# Fitting a nanobody to a fungal ABM domain

How can one binder suit a surface that mixes charged side chains, hydrophobic groups and loop backbone? Burying a hydrophobic group is usually favorable, but burying a polar one costs it its water, so it needs a partner in return. This site, on an ABM domain-containing protein from Agaricales, poses both problems to a nanobody.

Target sequence: MGGFEDVPAQTKSGRVITVATLKINPGKEAYFEELITTTKNHALSDKEPGTFTYRTTRVLDKNGKPTGEYIIFEEYAGKAGFQEHAAQPPLQAIMAEKDVIASINLEFADEF

Starting nanobody: QVQLVESGGGLVQPGGSLRLSCAASGFTFSSAAMNWYRQVPGQGLEWVTSITKKGRTLYADSVKGRFTVSRDNPKSTVSLQMNSLKPEDTGVYYCMAKYLGDPDDEHWGQGTQVTVSS

Folding the sequences together gives this model.
Amino acid sequence: MGGFEDVPAQTKSGRVITVATLKINPGKEAYFEELITTTKNHALSDKEPGTFTYRTTRVLDKNGKPTGEYIIFEEYAGKAGFQEHAAQPPLQAIMAEKDVIASINLEFADEF
Amino acid sequence: QVQLVESGGGLVQPGGSLRLSCAASGFTFSSAAMNWYRQVPGQGLEWVTSITKKGRTLYADSVKGRFTVSRDNPKSTVSLQMNSLKPEDTGVYYCMAKYLGDPDDEHWGQGTQVTVSS
């Protein structure tokens, strides 16, 4: 899991906001959307007590058309919520796919 | 009006115990995840524990095995049993109610002071 060690142990808000930006290999977008939708449904279920928000979005170009990039907006109760989410089977299954994700960038933020 | 009111804080010696309570009103308590945070002097808020509407729990590593969160939906209360208290547990403890998937539906209590000192 790229950037996992960078998750902050403390924030001023107490929460951990994660913004994941993913580039998906051409032709794999529909499959990725199936996988990330499964991950979203798990994240928002009672099985992940430390996940508050999980929003899946398609990046659009200036004409409103999808680019093949995705932004996932996530909010966790604290560091442990992020770590629990990262260990769950649906996310692990996505990360094990070698030909779907071209790149991933994780940024951590603090809500004010 | 939504209210969360914490109680049960106080001064305790290291190794002691306290039980915090959070009384909730003005919303559908049984539909909210409940959380405890603490404000450590000179730092941001530290998440302590969460309990979902179905009663599943998660704890920060620093409190696991010492703290137990529970909820009583008929009484609209969440409680935090704190055992084997350490000086580093000192802080203001807040309960917070959150509806899953709704970033705007978040409510905080005013906090209760816990001081662990010899």

All structures and outcomes here are computed predictions, and none is an assay measurement. Numbering runs sequentially along each chain, without an antibody scheme. Each trial makes a replacement in the baseline, the best nanobody so far, which stays unless the variant outranks it.

## 1. E106W

Binder E106, in CDR3, forms a salt bridge with target R15 but lies near the like-charged target E75. What happens with tryptophan?

Result: The variant ranks far lower and cannot be placed reliably on the target. Losing the salt bridge and adding bulk probably outweigh any relief from repulsion.

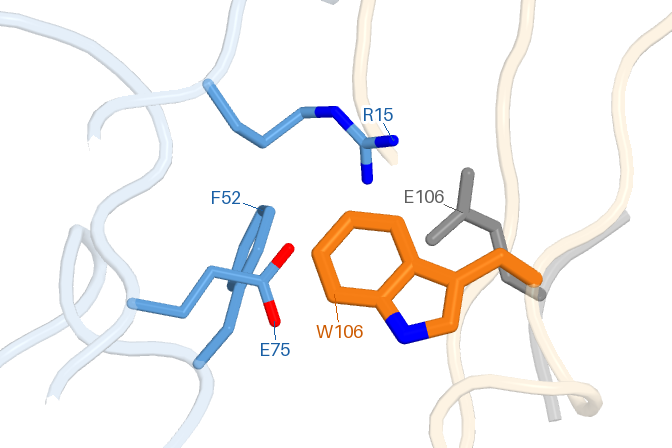
E106W overlaid on the earlier pose near target R15, F52 and E75, with the old side chain gray, the new one orange and target residues blue. Dashes in these pictures mark polar contacts in a single prediction; the discussion ignores those that don't recur across predictions.

## 2. K98T

Binder K98, in CDR3, pairs with target E75 and rests against target F52, close to the positive R15. How does a short, neutral threonine fare?

Result: It ranks lower, with an uncertain binding position. Threonine lacks the charge and reach that probably let lysine serve both partners.

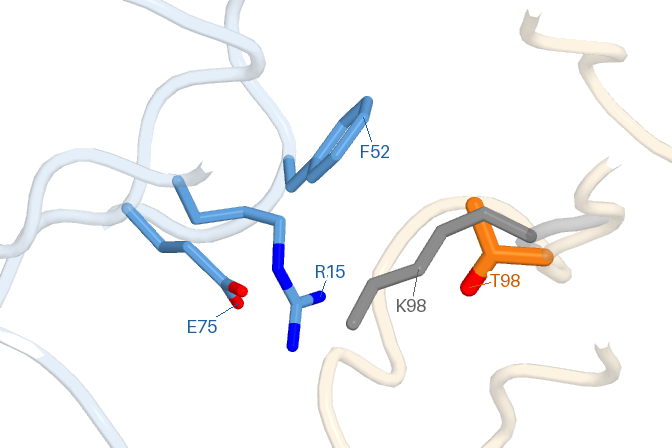
K98T overlaid on the earlier pose near target R15, F52 and E75.

## 3. L100I

Binder L100, in CDR3, only grazes target L44, T51 and F52. Does moving its branch point matter?

Result: This is a predicted gain, and I100 joins the baseline. Isoleucine sits against target L44 and F52, suggesting that its shape suits this hydrophobic patch better.

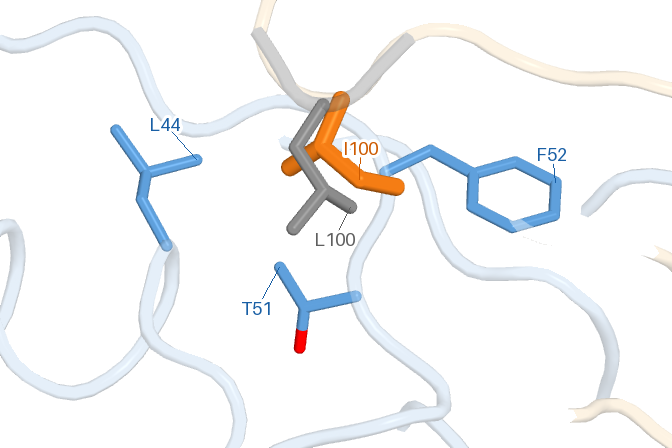
L100I with target L44, T51 and F52.

## 4. P103S

Binder P103, in CDR3, leans on target T53. What does serine do here?

Result: The predicted loss is large, and no dependable pose emerges. Proline restricts the backbone, so it may hold CDR3 in shape as well as supplying a contact.

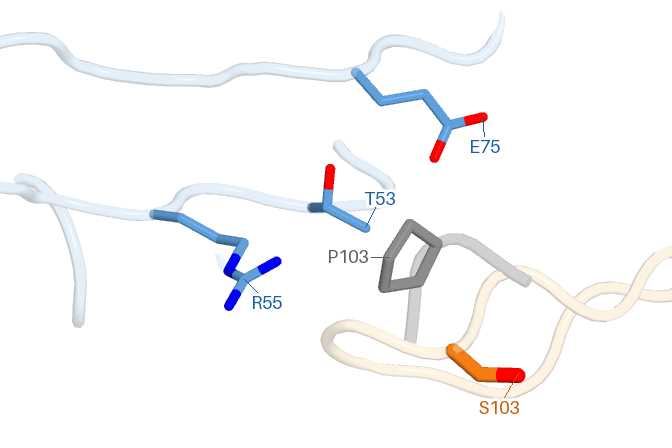
P103S overlaid on the earlier pose near target T53, R55 and E75.

## 5. I100Q

Binder I100 contacts target L44 and F52. How does polar glutamine compare?

Result: The ranking is about level, so I100 stays. Glutamine hydrogen-bonds to the backbone of target E48 and T51, which may compensate for the lost hydrophobic contact.

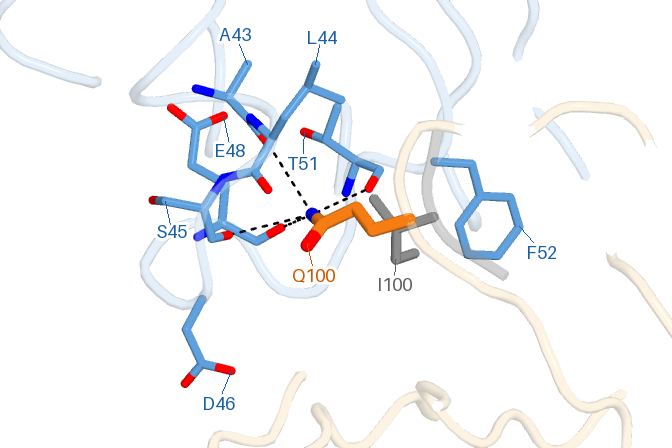
I100Q with target L44, E48, T51 and F52.

## 6. R56N

Binder R56, in CDR2, lies against target D46. What follows from a shorter, uncharged asparagine?

Result: Little changes in rank, and R56 is kept. Asparagine hydrogen-bonds to the side chain and backbone of target D46, while binder Q43 gains a bond to target Q10. Positive charge seems dispensable here.

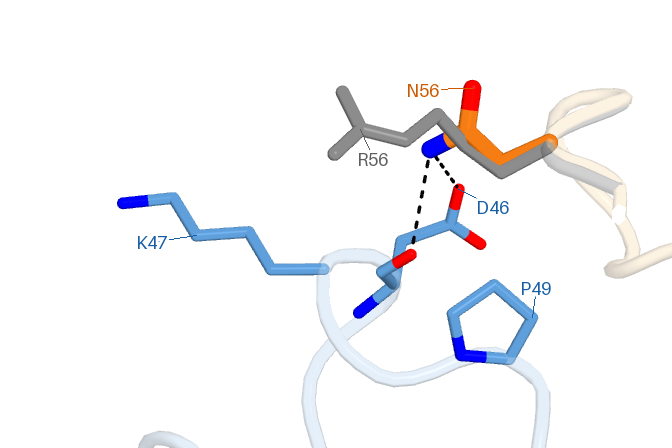
R56N with target D46, K47 and P49.

## 7. N35D

Binder N35, in CDR1, meets the ring of target F52. How does aspartate, similar in shape but charged, behave?

Result: It ranks far lower, without a trustworthy pose. A carboxylate is probably costly to bury against an aromatic ring.

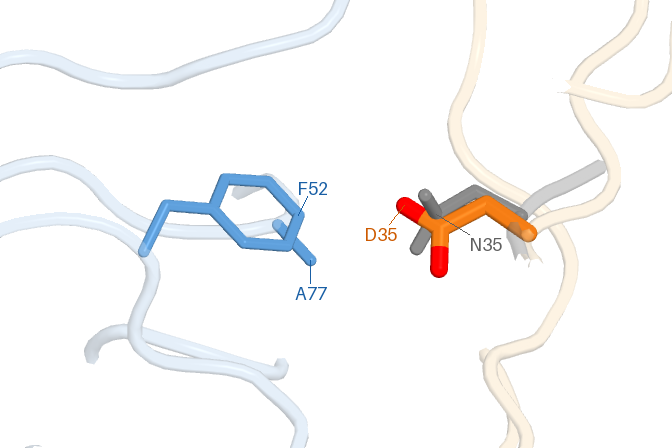
N35D with target F52 and A77.

## 8. M96D

Binder M96, in CDR3, also touches target F52. What does aspartate do here, with target R15 in the vicinity?

Result: A large predicted loss follows, and the binding position is unresolved. Hydrophobic cover for F52 is apparently worth more than any attraction to R15.

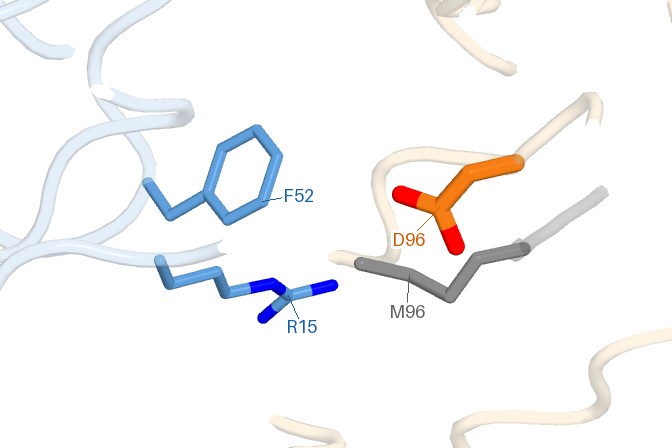
M96D with target R15 and F52.

## 9. I100F

Binder I100 lies against target L44 and F52. How does an aromatic ring compare?

Result: Phenylalanine ranks far lower, and the complex cannot be modelled with confidence. The rigid ring may be too broad for this spot.

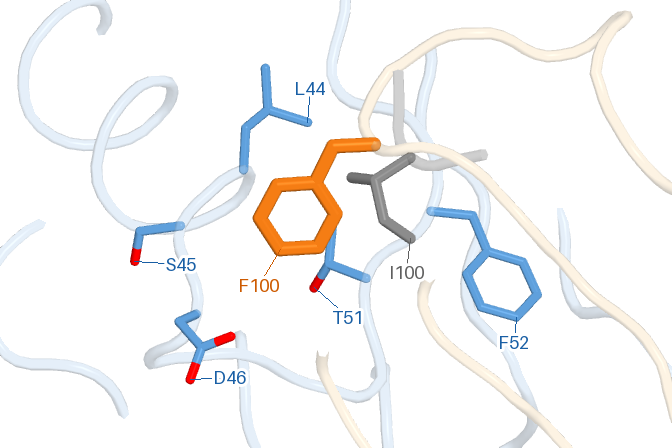
I100F with target L44, T51 and F52.

## 10. K98V

Binder K98 contacts both target E75 and target F52. What happens with purely hydrophobic valine?

Result: The variant is predicted to bind much more weakly and has no reliable placement. Like threonine, valine is short and cannot form the salt bridge, though these trials do not separate length from charge.

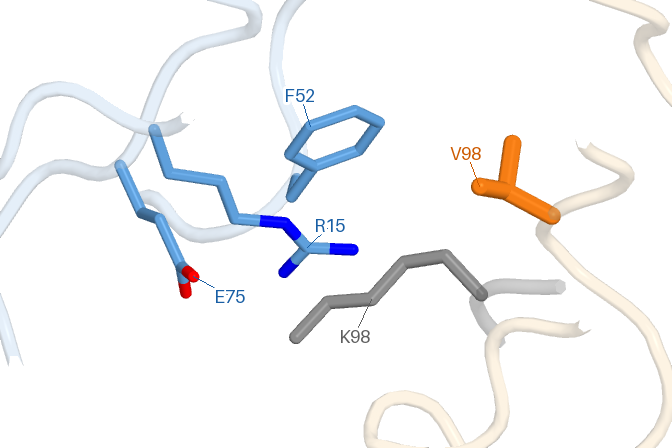
K98V with target R15, F52 and E75.

## 11. T52D

Binder T52, in CDR2, hydrogen-bonds to target D46 and touches target P49. How does aspartate fare?

Result: It ranks far lower, leaving the pose in doubt. Replacing a hydroxyl donor with a negative charge beside D46 probably turns attraction into repulsion.

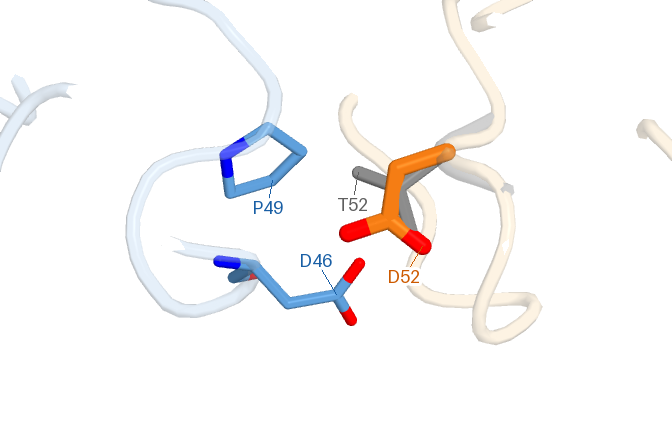
T52D overlaid on the earlier pose near target D46 and P49.

## 12. I100T

Binder I100 spans target L44 and F52. What about threonine, similarly branched but smaller and more polar?

Result: This is a predicted loss. Threonine keeps the L44 contact but loses F52, the likely cause, even though binder Q43 gains a hydrogen bond to target Q10.

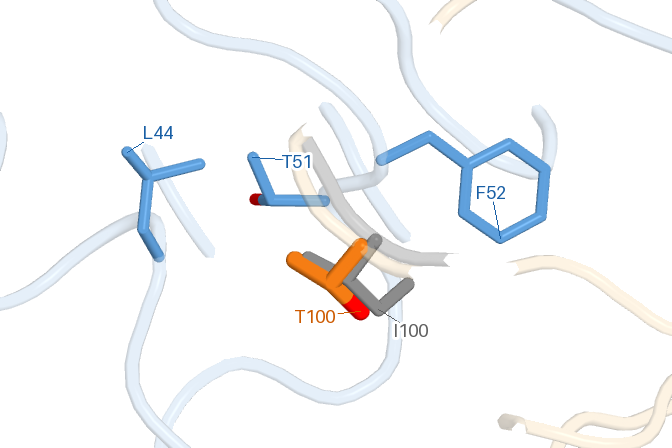
I100T with target L44, T51 and F52.

## 13. A33R

Binder A33, in CDR1, has no consistent contact with the target. What does a long, positive arginine do here?

Result: The variant is predicted to bind much more tightly, and R33 joins I100 in the baseline. Arginine hydrogen-bonds to the backbone of target L44, S45, E48, P49 and T51 and lies against P49. Its guanidinium group is rich in donors, which probably suits the carbonyl oxygens of this loop. Elsewhere, binder R56 leaves target D46, and binder E106 is no longer close to target E75.

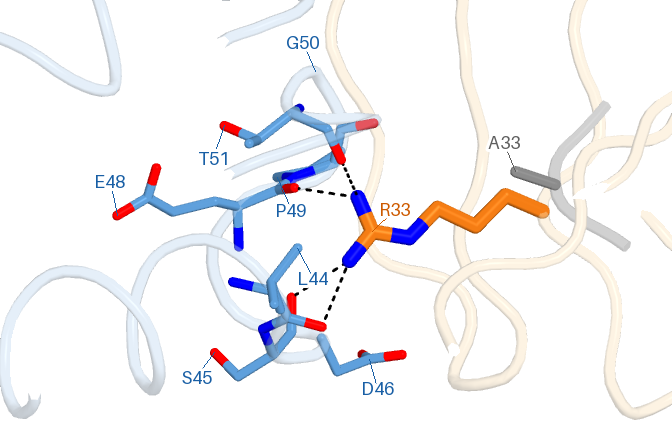
A33R with target L44, S45, E48, P49 and T51.

## 14. T52N

Binder T52 bonds to the side chain of target D46 and touches P49. How does asparagine, a neutral donor, compare?

Result: It ranks lower. Asparagine keeps the P49 contact but bonds to the backbone of D46, and binder K54 loses its own backbone bond to that residue. New contacts from binder Q43, K53 and R56 do not compensate. Together with T52D, this suggests that threonine's hydroxyl is particularly well placed.

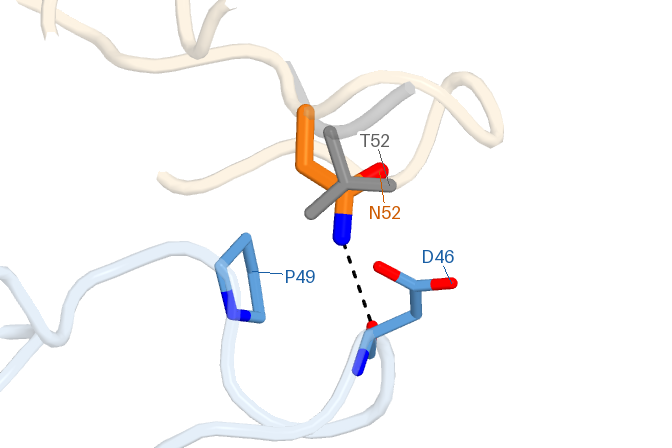
T52N with target D46 and P49.

## 15. S50T

Binder S50, in CDR2, brushes target P49 and A77. What does an extra methyl group do?

Result: The variant is predicted to bind more weakly. Threonine settles against target P49, and binder R56 regains target D46, so the contacts do not explain the loss.

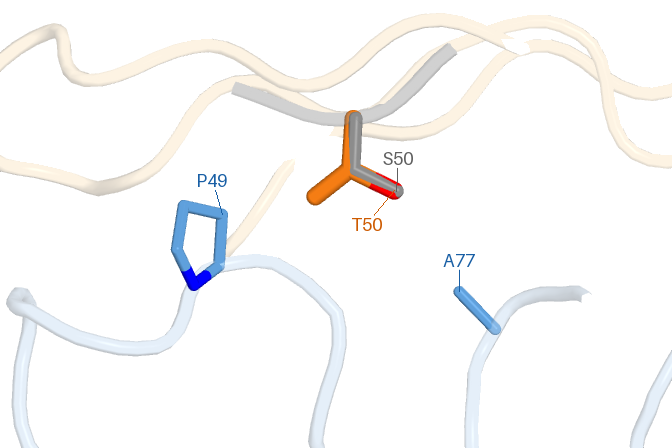
S50T with target P49 and A77.

## 16. I100Y

Binder I100 still contacts target L44 and F52. How does tyrosine fare with binder R33 present?

Result: The predicted loss is large. Tyrosine only skims target L44, S45 and D46, while binder R33 now touches target F52. As with phenylalanine, the ring seems not to fit.

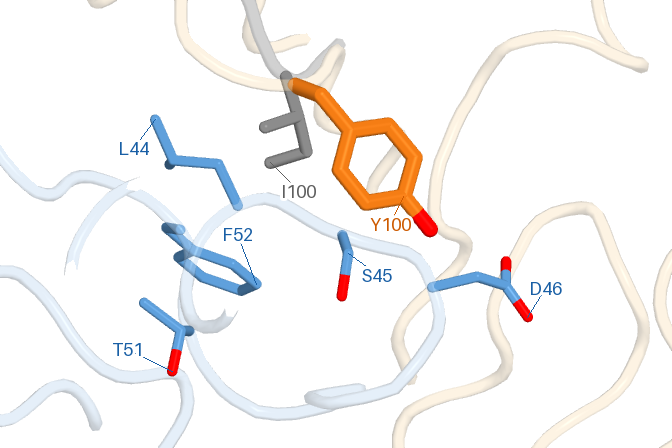
I100Y with target L44, S45, D46 and F52.

## 17. D104G

Binder D104, in CDR3, hydrogen-bonds to target T53. What happens without its side chain?

Result: The ranking is essentially unchanged, and D104 stays. Glycine makes no lasting contact, binder P103 now meets target T53, and binder E106 is again near target E75. The hydrogen bond appears replaceable.

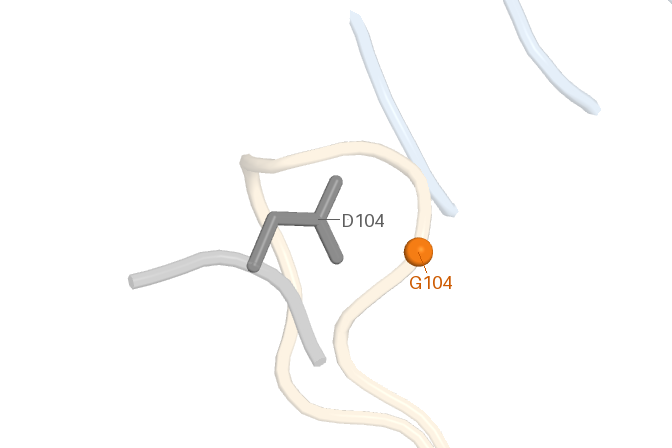
D104G, with the old binder overlaid on the new pose and no target residue close enough to draw.

## 18. Y59L

Binder Y59, in CDR2, has only a glancing contact with target A80. Does leucine change anything?

Result: The designs rank about equally, so Y59 remains. Leucine is just as distant from A80, and binder R56 gains contact with target P49. This position probably contributes little to the interface.

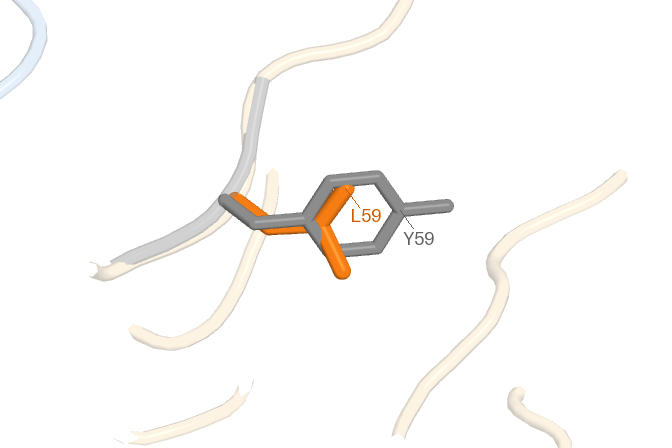
Y59L, with no target residue close enough to draw.

## 19. I100M

Binder I100 rests on target L44 and F52. How does flexible, unbranched methionine compare?

Result: Methionine ranks lower, although it contacts target L44, T51 and F52, and binder R33 also reaches F52. The contacts give no clear reason, and a wider footprint does not guarantee a higher rank.

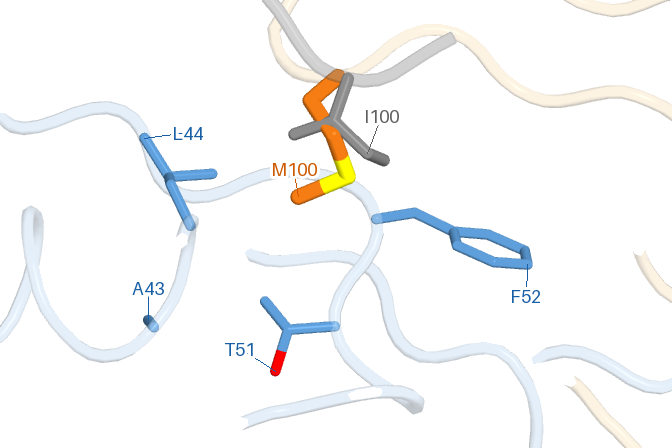
I100M with target L44, T51 and F52.

## What the predictions favor

The best design carries L100I and A33R. It ranks far higher than the starting nanobody, and its modelled interface is moderately confident.

Final nanobody: QVQLVESGGGLVQPGGSLRLSCAASGFTFSSARMNWYRQVPGQGLEWVTSITKKGRTLYADSVKGRFTVSRDNPKSTVSLQMNSLKPEDTGVYYCMAKYIGDPDDEHWGQGTQVTVSS

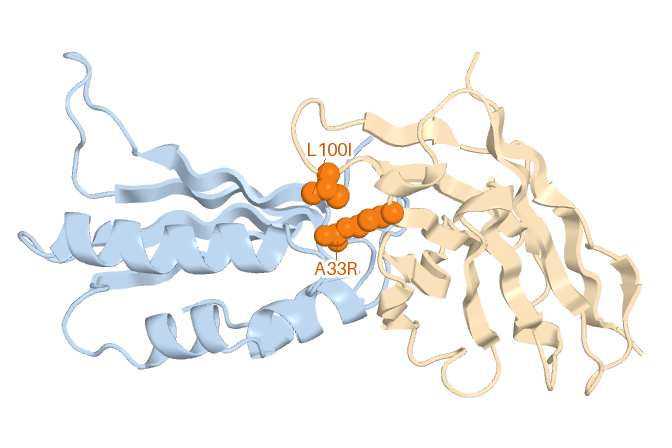
The final complex, with the target pale blue, the binder pale orange and side chains that differ from the start as orange spheres.

The predictions favor hydrogen-bond donors facing the target loop around L44 to T51. Arginine at binder position 33 engages its backbone, while threonine at binder position 52 suits target D46 better than asparagine or aspartate.

Around target F52, they favor neutral N35 and hydrophobic M96 on the binder. Position 100 does best with isoleucine against target L44 and F52, or with glutamine bonding to nearby backbone, although glutamine is tested only without R33. Binder K98 and E106 supply opposite charges for target E75 and R15, and P103 probably shapes CDR3.

Binder Y37, L45, W47 and L58 also line the modelled interface, but their importance is untested. Binder positions 56, 59 and 104 each tolerate the replacement tried.

The changes to avoid, by these predictions, are new negative charges beside target F52 or D46, aromatic rings at binder position 100, threonine for binder S50, and removal of either salt bridge or of binder P103.